The target is the large ribosomal subunit protein bL17 from a Planctomycetota bacterium, and the sequence used may cover just one domain of it.

Target sequence: MRHRKDHRKLGRKIGPRIALMRSLTRALILYGRIKTTVAKAKEARRYAEKLVTIAKKGVGGDPIKRVNAIRRALSMLPDKPVIKKLFDVVVPLLEDRNGGYTRIVHLPTPRLGDKAEQAFLEFVVPIPRTKESGEVE

Starting design, a 71-residue minibinder: SLEEEYEEKAELLESLIELWFERDEDGEGYQPSEPEEPYAHMSDDELLEEIIKLAEELEKLLEEIEEEEQQ

A model of the two together, with the target as the first chain:
Amino acid sequence: MRHRKDHRKLGRKIGPRIALMRSLTRALILYGRIKTTVAKAKEARRYAEKLVTIAKKGVGGDPIKRVNAIRRALSMLPDKPVIKKLFDVVVPLLEDRNGGYTRIVHLPTPRLGDKAEQAFLEFVVPIPRTKESGEVE
Amino acid sequence: SLEEEYEEKAELLESLIELWFERDEDGEGYQPSEPEEPYAHMSDDELLEEIIKLAEELEKLLEEIEEEEQQ
């Protein structure tokens, strides 16, 4: 009866979900906020806040801790320019917080039909947007 | 001494982290570096692996230093 369910925990085919979380978190870091379904926003929030927590542990004078934070951050989001922005821009702006780095703002969405509810996922502080030319405002 | 070895490797580690972040090679594959050879010739992936390895060595060295101080 539950033979197939015992093997679902092996995680053999989790690439698409992780790829989605990476894409959403990348956009969140680059632009400071994203629009998605409420369900995806909740999952991406956990992913993004874990990433911020990891990076904050590496902001210190200890190069060992900095390397460990970089390694763990890249494991979650293998995108060097985005990880650089995370360490150099995002984390300093969130330095005074211990959790609660993001919020979800629900959008007015029709309840009729099968449409998913929409929301913004955004950092609780303004994040300079990355422009096409690499400029930061 | 163990402390001197730690300090030398920690300075190297910091310079390699700086190189890895500031190096933006999209078509060259090679760029002169202020750190020692062979790091200047490593790809970003290879350099990151060396950075991780050096950090692990430093971690072990720190544990050895702390154990000696307990005596």
């Amino acid at each position: 009866m539950r033979h197939r369910k015992d093997h679902r925990k092996l995680g053999r085919k989790i690439g698409p979900r992780i790829a989605l979380m990476r894409s959403l978190t990348r956009a969140l870091i680059l632009y400071g906020r994203i629009k998605t379904t409420v369900a995806k926003a909740k999952e991406a929030r956990r992913y993004a806040e874990k990433l911020v927590t990891i990076a904050k542990k590496g902001v210190g004078g200890d190069p060992i801790k900095r390397v460990n934070a970089i390694r763990r951050a890249l494991s979650m989001l293998p995108d060097k320019p985005v990880i650089k922005k995370l360490f150099d821009v995002v984390v300093p702006l969130l330095e005074d917080r211990n959790g609660g780095y993001t919020r979800i703002v629900h959008l007015p969405t029709p309840r009729l039909g099968d449409k998913a509810e929409q929301a913004f996922l955004e950092f609780v502080v303004p994040i300079p947007r990355t422009k096409e030319s690499g400029e930061v405002e | 001494s163990l402390e001197e070895e730690y300090e030398e490797k920690a300075e190297l580690l910091e310079s390699l982290i700086e190189l890895w972040f500031e190096r933006d090679e999209d078509g060259e594959g090679y760029q002169p570096s202020e750190p020692e050879e062979p790091y200047a010739h490593m790809s970003d992936d290879e350099l990151l692996e060396e950075i991780i390895k050096l950090a692990e060595e430093l971690e072990k060295l720190l544990e050895e230093i702390e154990e000696e101080e307990q005596q």

The site is largely helical. It combines nonpolar target residues (P63, I64, V67, I70, L74) with basic ones (R66, R71, K80, K84). From helix 1 of the starting binder, L13, E14 and I17 lie against the target's P63 and V67, while W20 and F21 cover the area around I70, L74, K80 and K84. From helix 2, I51 and A55 meet V67, I52 meets R71, L58 meets I64, and D44 forms a salt bridge with K80.

All structures and binding effects described here are computed, not measured. Substitutions are always in the binder, and each round is built on and compared with the running best.

## Round 1

L58->F with E59->F gives a large predicted loss. In helix 2, L58 rests against the target's I64, while E59 only grazes I64 and N68. The variant cannot be placed reliably on the target. Two aromatic rings may be too bulky here, though their effects cannot be separated. The starting design stays.

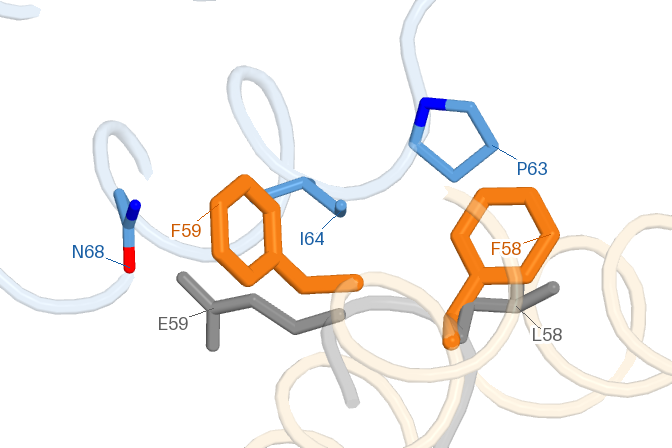
L58->F and E59->F near target P63, I64 and N68, with old side chains in gray, new ones in orange and target residues in blue. In every panel, a dashed line is a polar contact in that particular model; the text follows the consensus of the predictions, so the two can differ.

## Round 2

I17->V, E56->D and E59->D together make a poorer predicted binder and are dropped. Each shortens a side chain by one carbon, and no dependable binding geometry results. I17 covers the target's V67, whereas the two glutamates hardly reach the target, so lost nonpolar packing is a plausible but unproven cause.

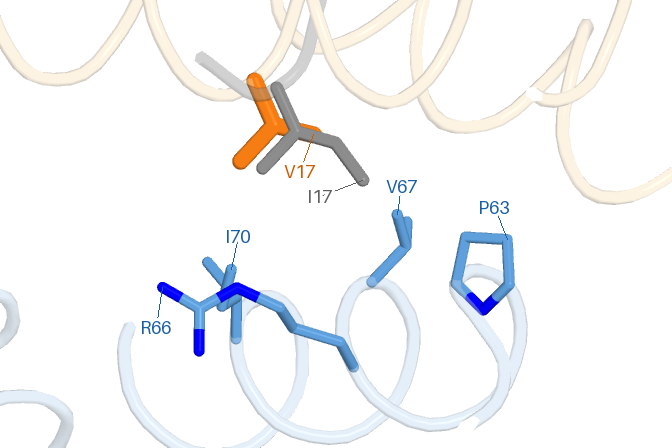
I17->V beside target P63, R66, V67 and I70.

## Round 3

For A10->M with E11->A, the predicted effect is positive. In helix 1, A10 only brushes the target's P63, but the longer methionine lies against both P63 and I64. The binder's L13 also gains contact with I64, and I17 with P63. Position 11 has no lasting contact either way. Fuller coverage of this nonpolar patch probably explains the result, and both substitutions are kept.

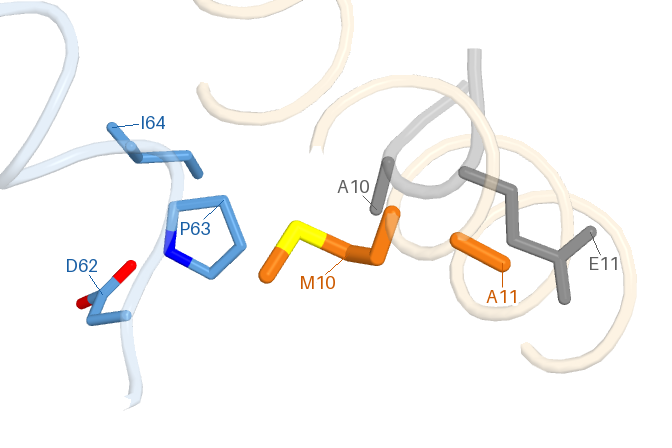
A10->M and E11->A with target D62, P63 and I64.

## Round 4

I52->Q with L58->R is predicted to be very harmful. I52 lies along the target's R71 and L58 against I64, and the variant has no trustworthy placement. Both substitutions trade hydrocarbon for polar groups, which may be costly to bury. Neither is kept.

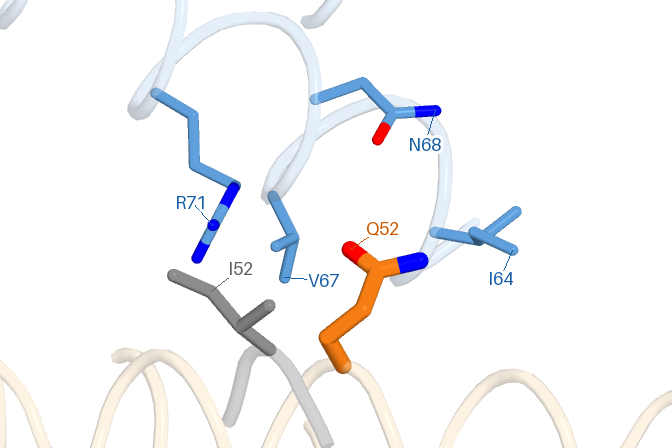
I52->Q among target I64, V67, N68 and R71.

## Round 5

W20->F, L58->I and E59->Q yield a predicted gain and enter the running best. The binder shifts on the target. W20 touched I70, L74, K80 and K84, with a backbone hydrogen bond to K84. The smaller F20 retains L74 and K80 and bonds to K80 instead, while neighboring F21 gains K80 and I83. Position 58 moves from I64 to P63, and Q59 keeps the glutamate's contact with I64.

The packing gained in round 3 by M10 and L13 on I64, and by I17 on P63, disappears, and the binder's R23 comes near the like-charged K80. The new seating may outweigh these costs, but no single substitution can be credited.

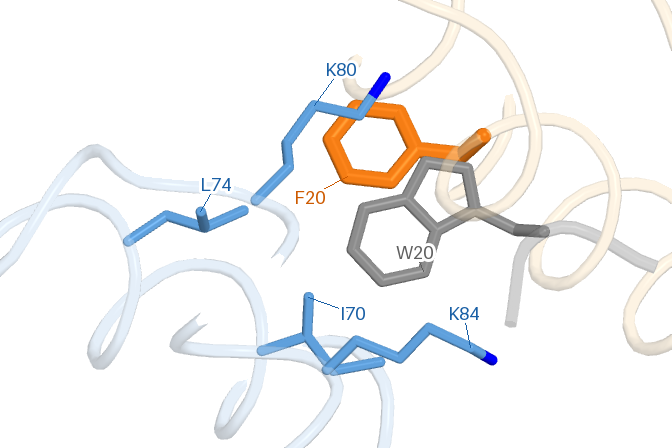
W20->F with target I70, L74, K80 and K84.

## Round 6

With G29->P and L48->E, the design is a better predicted binder. L48 in helix 2 scarcely reached the target's L74, whereas E48 forms a salt bridge with R71. Loop position 29 makes no persistent contact, although proline may stiffen the loop. Elsewhere, the binder's E18 pairs with K84, Y30 settles on P81, R23 loses its close charge approach to K80, and I52 leaves V67. Better charge matching is a likely contributor, and both substitutions carry forward.

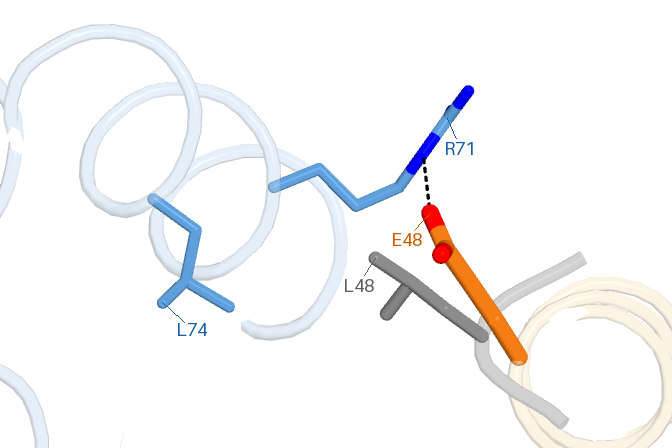
L48->E near target R71 and L74.

## Round 7

A large predicted loss follows H41->G with I51->V, and both are discarded. Loop residue H41 has no regular target contact, while I51 sits on the target's V67. The variant's position is too uncertain to interpret. Valine may leave a gap at V67, or glycine may loosen the loop.

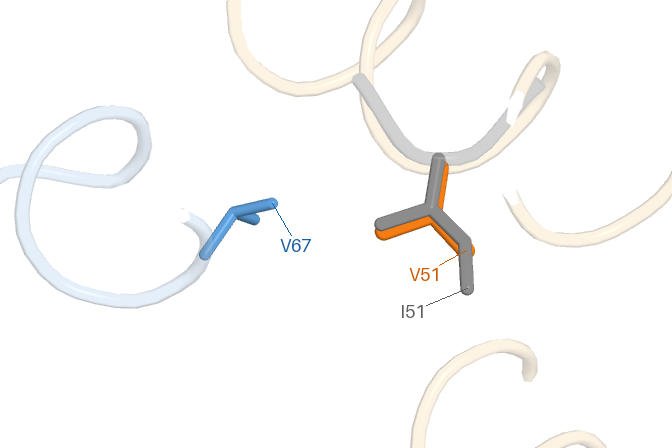
I51->V opposite target V67.

## Round 8

F20->Q with A55->V has a strongly negative predicted effect. F20 covers the target's L74 and K80, and A55 fits against P63 and I64. No reliable complex emerges. Glutamine removes an aromatic surface and valine adds bulk where space may be tight, so either could be responsible. The running best is unchanged.

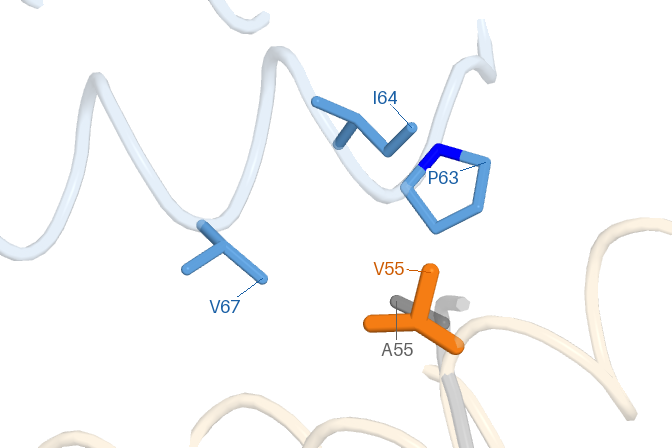
A55->V against target P63, I64 and V67.

## Round 9

A11->K with Q59->K is predicted to be harmless, with no clear benefit. Position 11 still lacks a stable contact. K59 keeps the contact with the target's I64 and adds a salt bridge to D62, which may be too exposed to water to contribute much. The pair is not adopted.

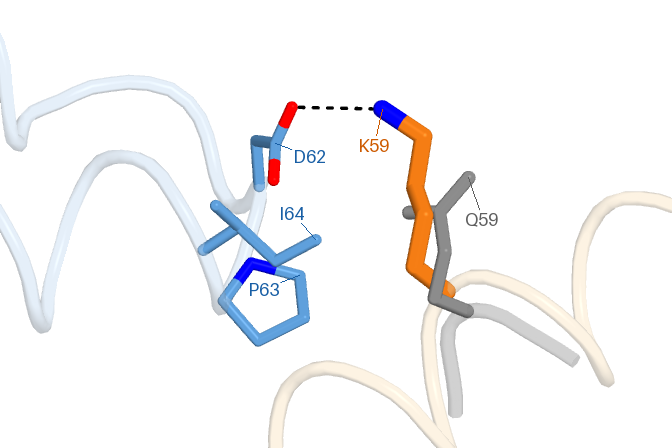
Q59->K with target D62, P63 and I64.

## Round 10

E14->D with E56->K is predicted to be helpful, and this variant becomes the running best. D14 preserves the salt bridge that E14 makes with the target's R66, using a shorter side chain. Position 56 only skims I64 before and after. The contacts do not explain the gain.

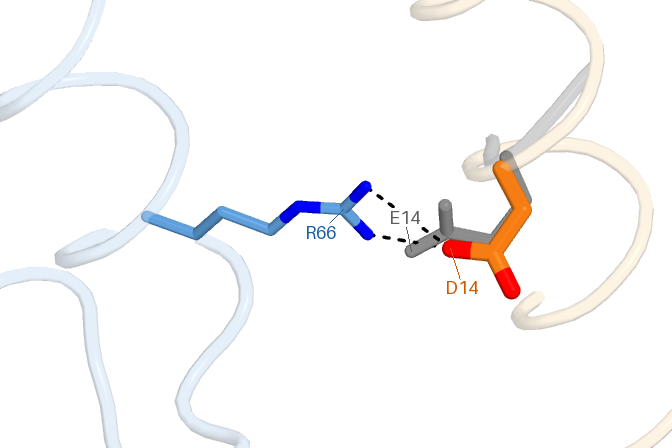
E14->D facing target R66.

## Round 11

R23->V with E25->P brings a predicted loss. In the binder's loop, V23 retains the backbone hydrogen bond to the target's K80. E25 hardly touched P78, and P25 now leans on K80. The added contact does not account for the loss, which might reflect altered loop shape or the removed charges. Both are set aside.

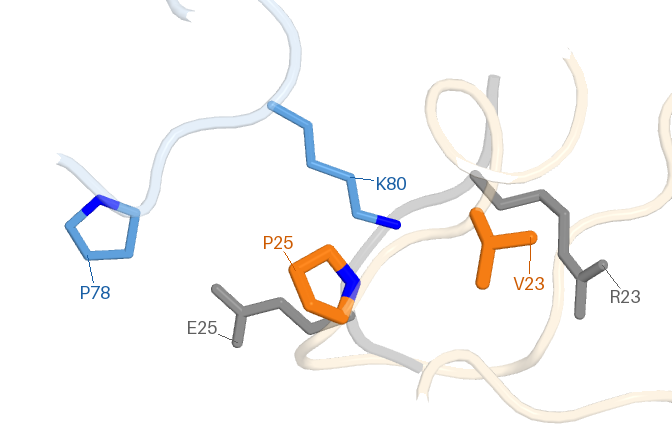
R23->V and E25->P near target P78 and K80.

## Round 12

The predicted effect of R23->V with S33->E is negative. Here V23 lies against the target's K80 and P81, but the backbone hydrogen bond is gone. Position 33 makes no consistent contact with either side chain. Two losses involving V23 suggest that arginine suits this position better, although valine is never tested alone. R23 and S33 remain.

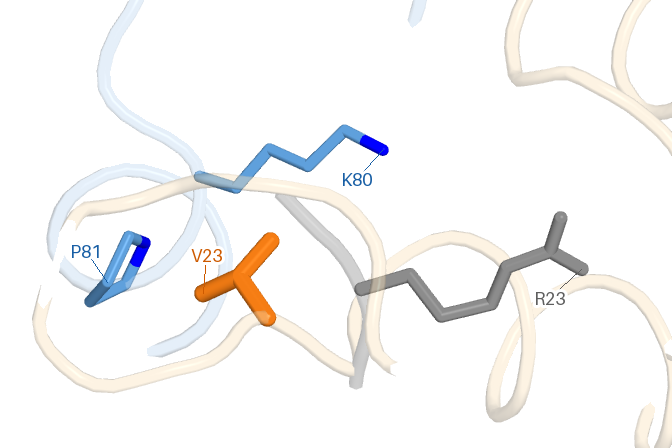
R23->V beside target K80 and P81.

## Round 13

F20->K with E48->F produces a poorer predicted binder and is not retained. K20 keeps the backbone bond to the target's K80, but loses the ring's packing on L74 and K80 and puts two positive charges close together. F48 spreads across V67, I70 and R71 at the cost of the R71 salt bridge. The binder's F21 picks up L74, while I52 loses R71. The new nonpolar contacts apparently do not compensate.

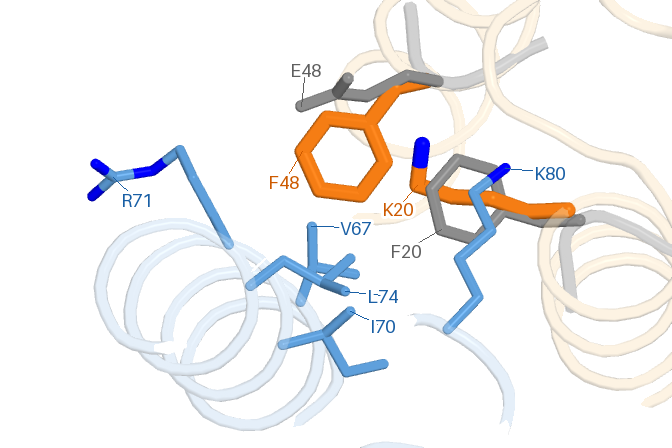
F20->K and E48->F with target V67, I70, R71, L74 and K80.

## Round 14

Combining E18->K, F20->P and A55->L gives a large predicted loss, so none is kept. With no credible placement, explanations rest on the earlier contacts. K18 gives up a salt bridge to the target's K84, though it also removes a like-charge approach to D88. Proline removes the ring at L74 and K80 and may distort helix 1. Leucine may crowd P63 and I64.

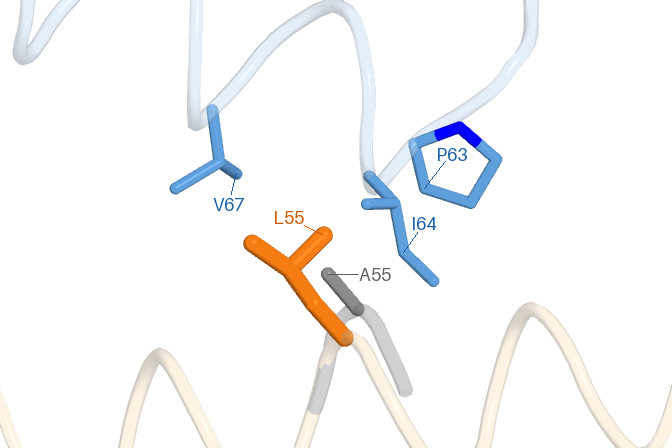
A55->L, laid onto the earlier design's pose, with target P63, I64 and V67.

## Round 15

L19->K with E25->P is predicted to be harmful, and the running best stands. Position 19 in helix 1 has no sustained target contact in either form. As in round 11, P25 exchanges a faint touch on the target's P78 for packing on K80. Proline is common to both losses and may suit this loop poorly, but the contacts show no clear cause.

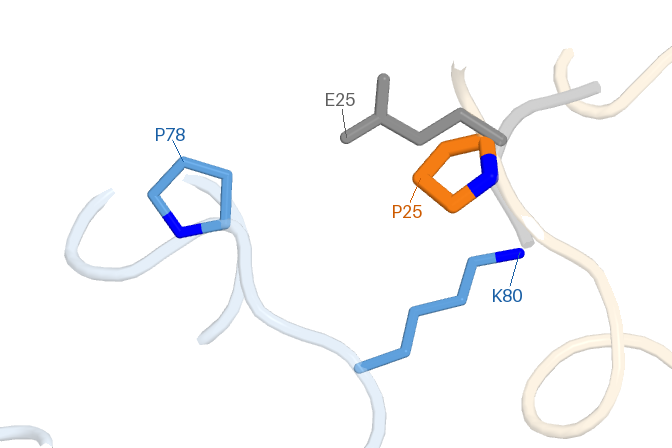
E25->P near target P78 and K80.

## Round 16

F20->D with D45->Q makes a much poorer predicted binder, and both are rejected. D45 has no stable target contact, while F20 covers L74 and K80. The variant cannot be positioned with confidence. Although aspartate could in principle pair with K80, the losses with glutamine, lysine, proline and aspartate all suggest that position 20 needs a broad nonpolar surface. Each, however, came with other substitutions.

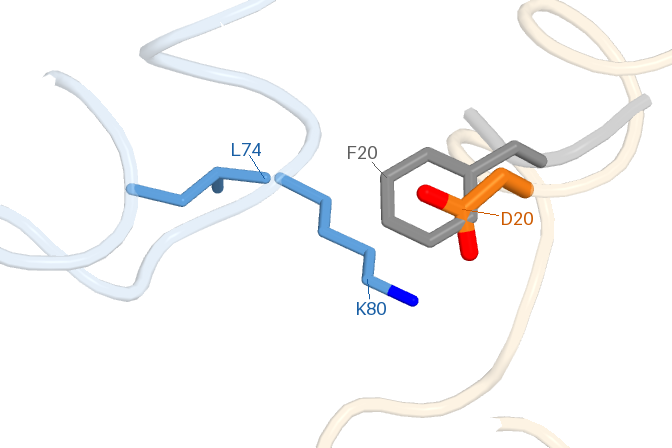
F20->D with target L74 and K80.

## The final design and what the target wants

The overall best is the round 10 design, carrying A10->M, E11->A, E14->D, W20->F, G29->P, L48->E, E56->K, L58->I and E59->Q. It is a far better predicted binder than the start, and its interface is modelled with confidence.

Final sequence: SLEEEYEEKMALLDSLIELFFERDEDGEPYQPSEPEEPYAHMSDDELEEEIIKLAKEIQKLLEEIEEEEQQ

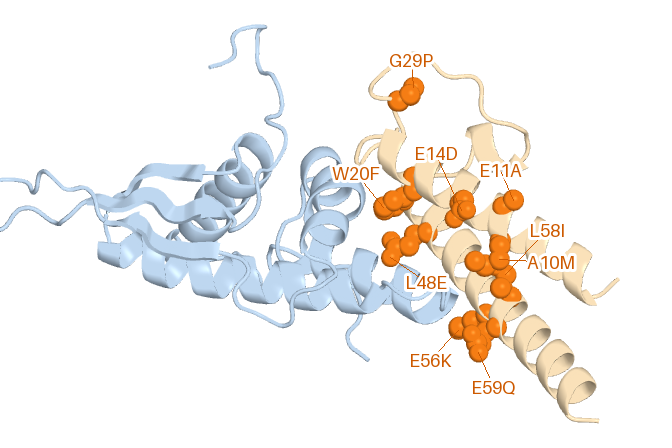
The whole final complex, with the target in pale blue, the binder in pale orange and side chains that differ from the start as orange spheres.

The predictions favor closely fitted nonpolar side chains along the target's P63, I64, V67 and I70. The binder supplies L13, I17, I51 and I58, with a small A55 against P63 and I64 and Q59 beside I64. Its I52 lies along R71. They also favor aromatic rings at binder positions 20 and 21, covering the target's I70, L74, I83 and the hydrocarbon stems of K80 and K84. In the loop, R23 provides a backbone hydrogen bond to K80 and Y30 covers P81.

Around this core, the favored design matches the target's basic residues with acids: binder D14 with R66, E18 with K84, D44 with K80 and E48 with R71.

The predictions disfavor variants that shorten I17 or I51, enlarge A55, make position 20 or 52 polar, put phenylalanine or arginine at 58, or introduce V23 or P25. Because substitutions always come in groups, these preferences are inferences. An extra contact or salt bridge does not by itself ensure a predicted gain.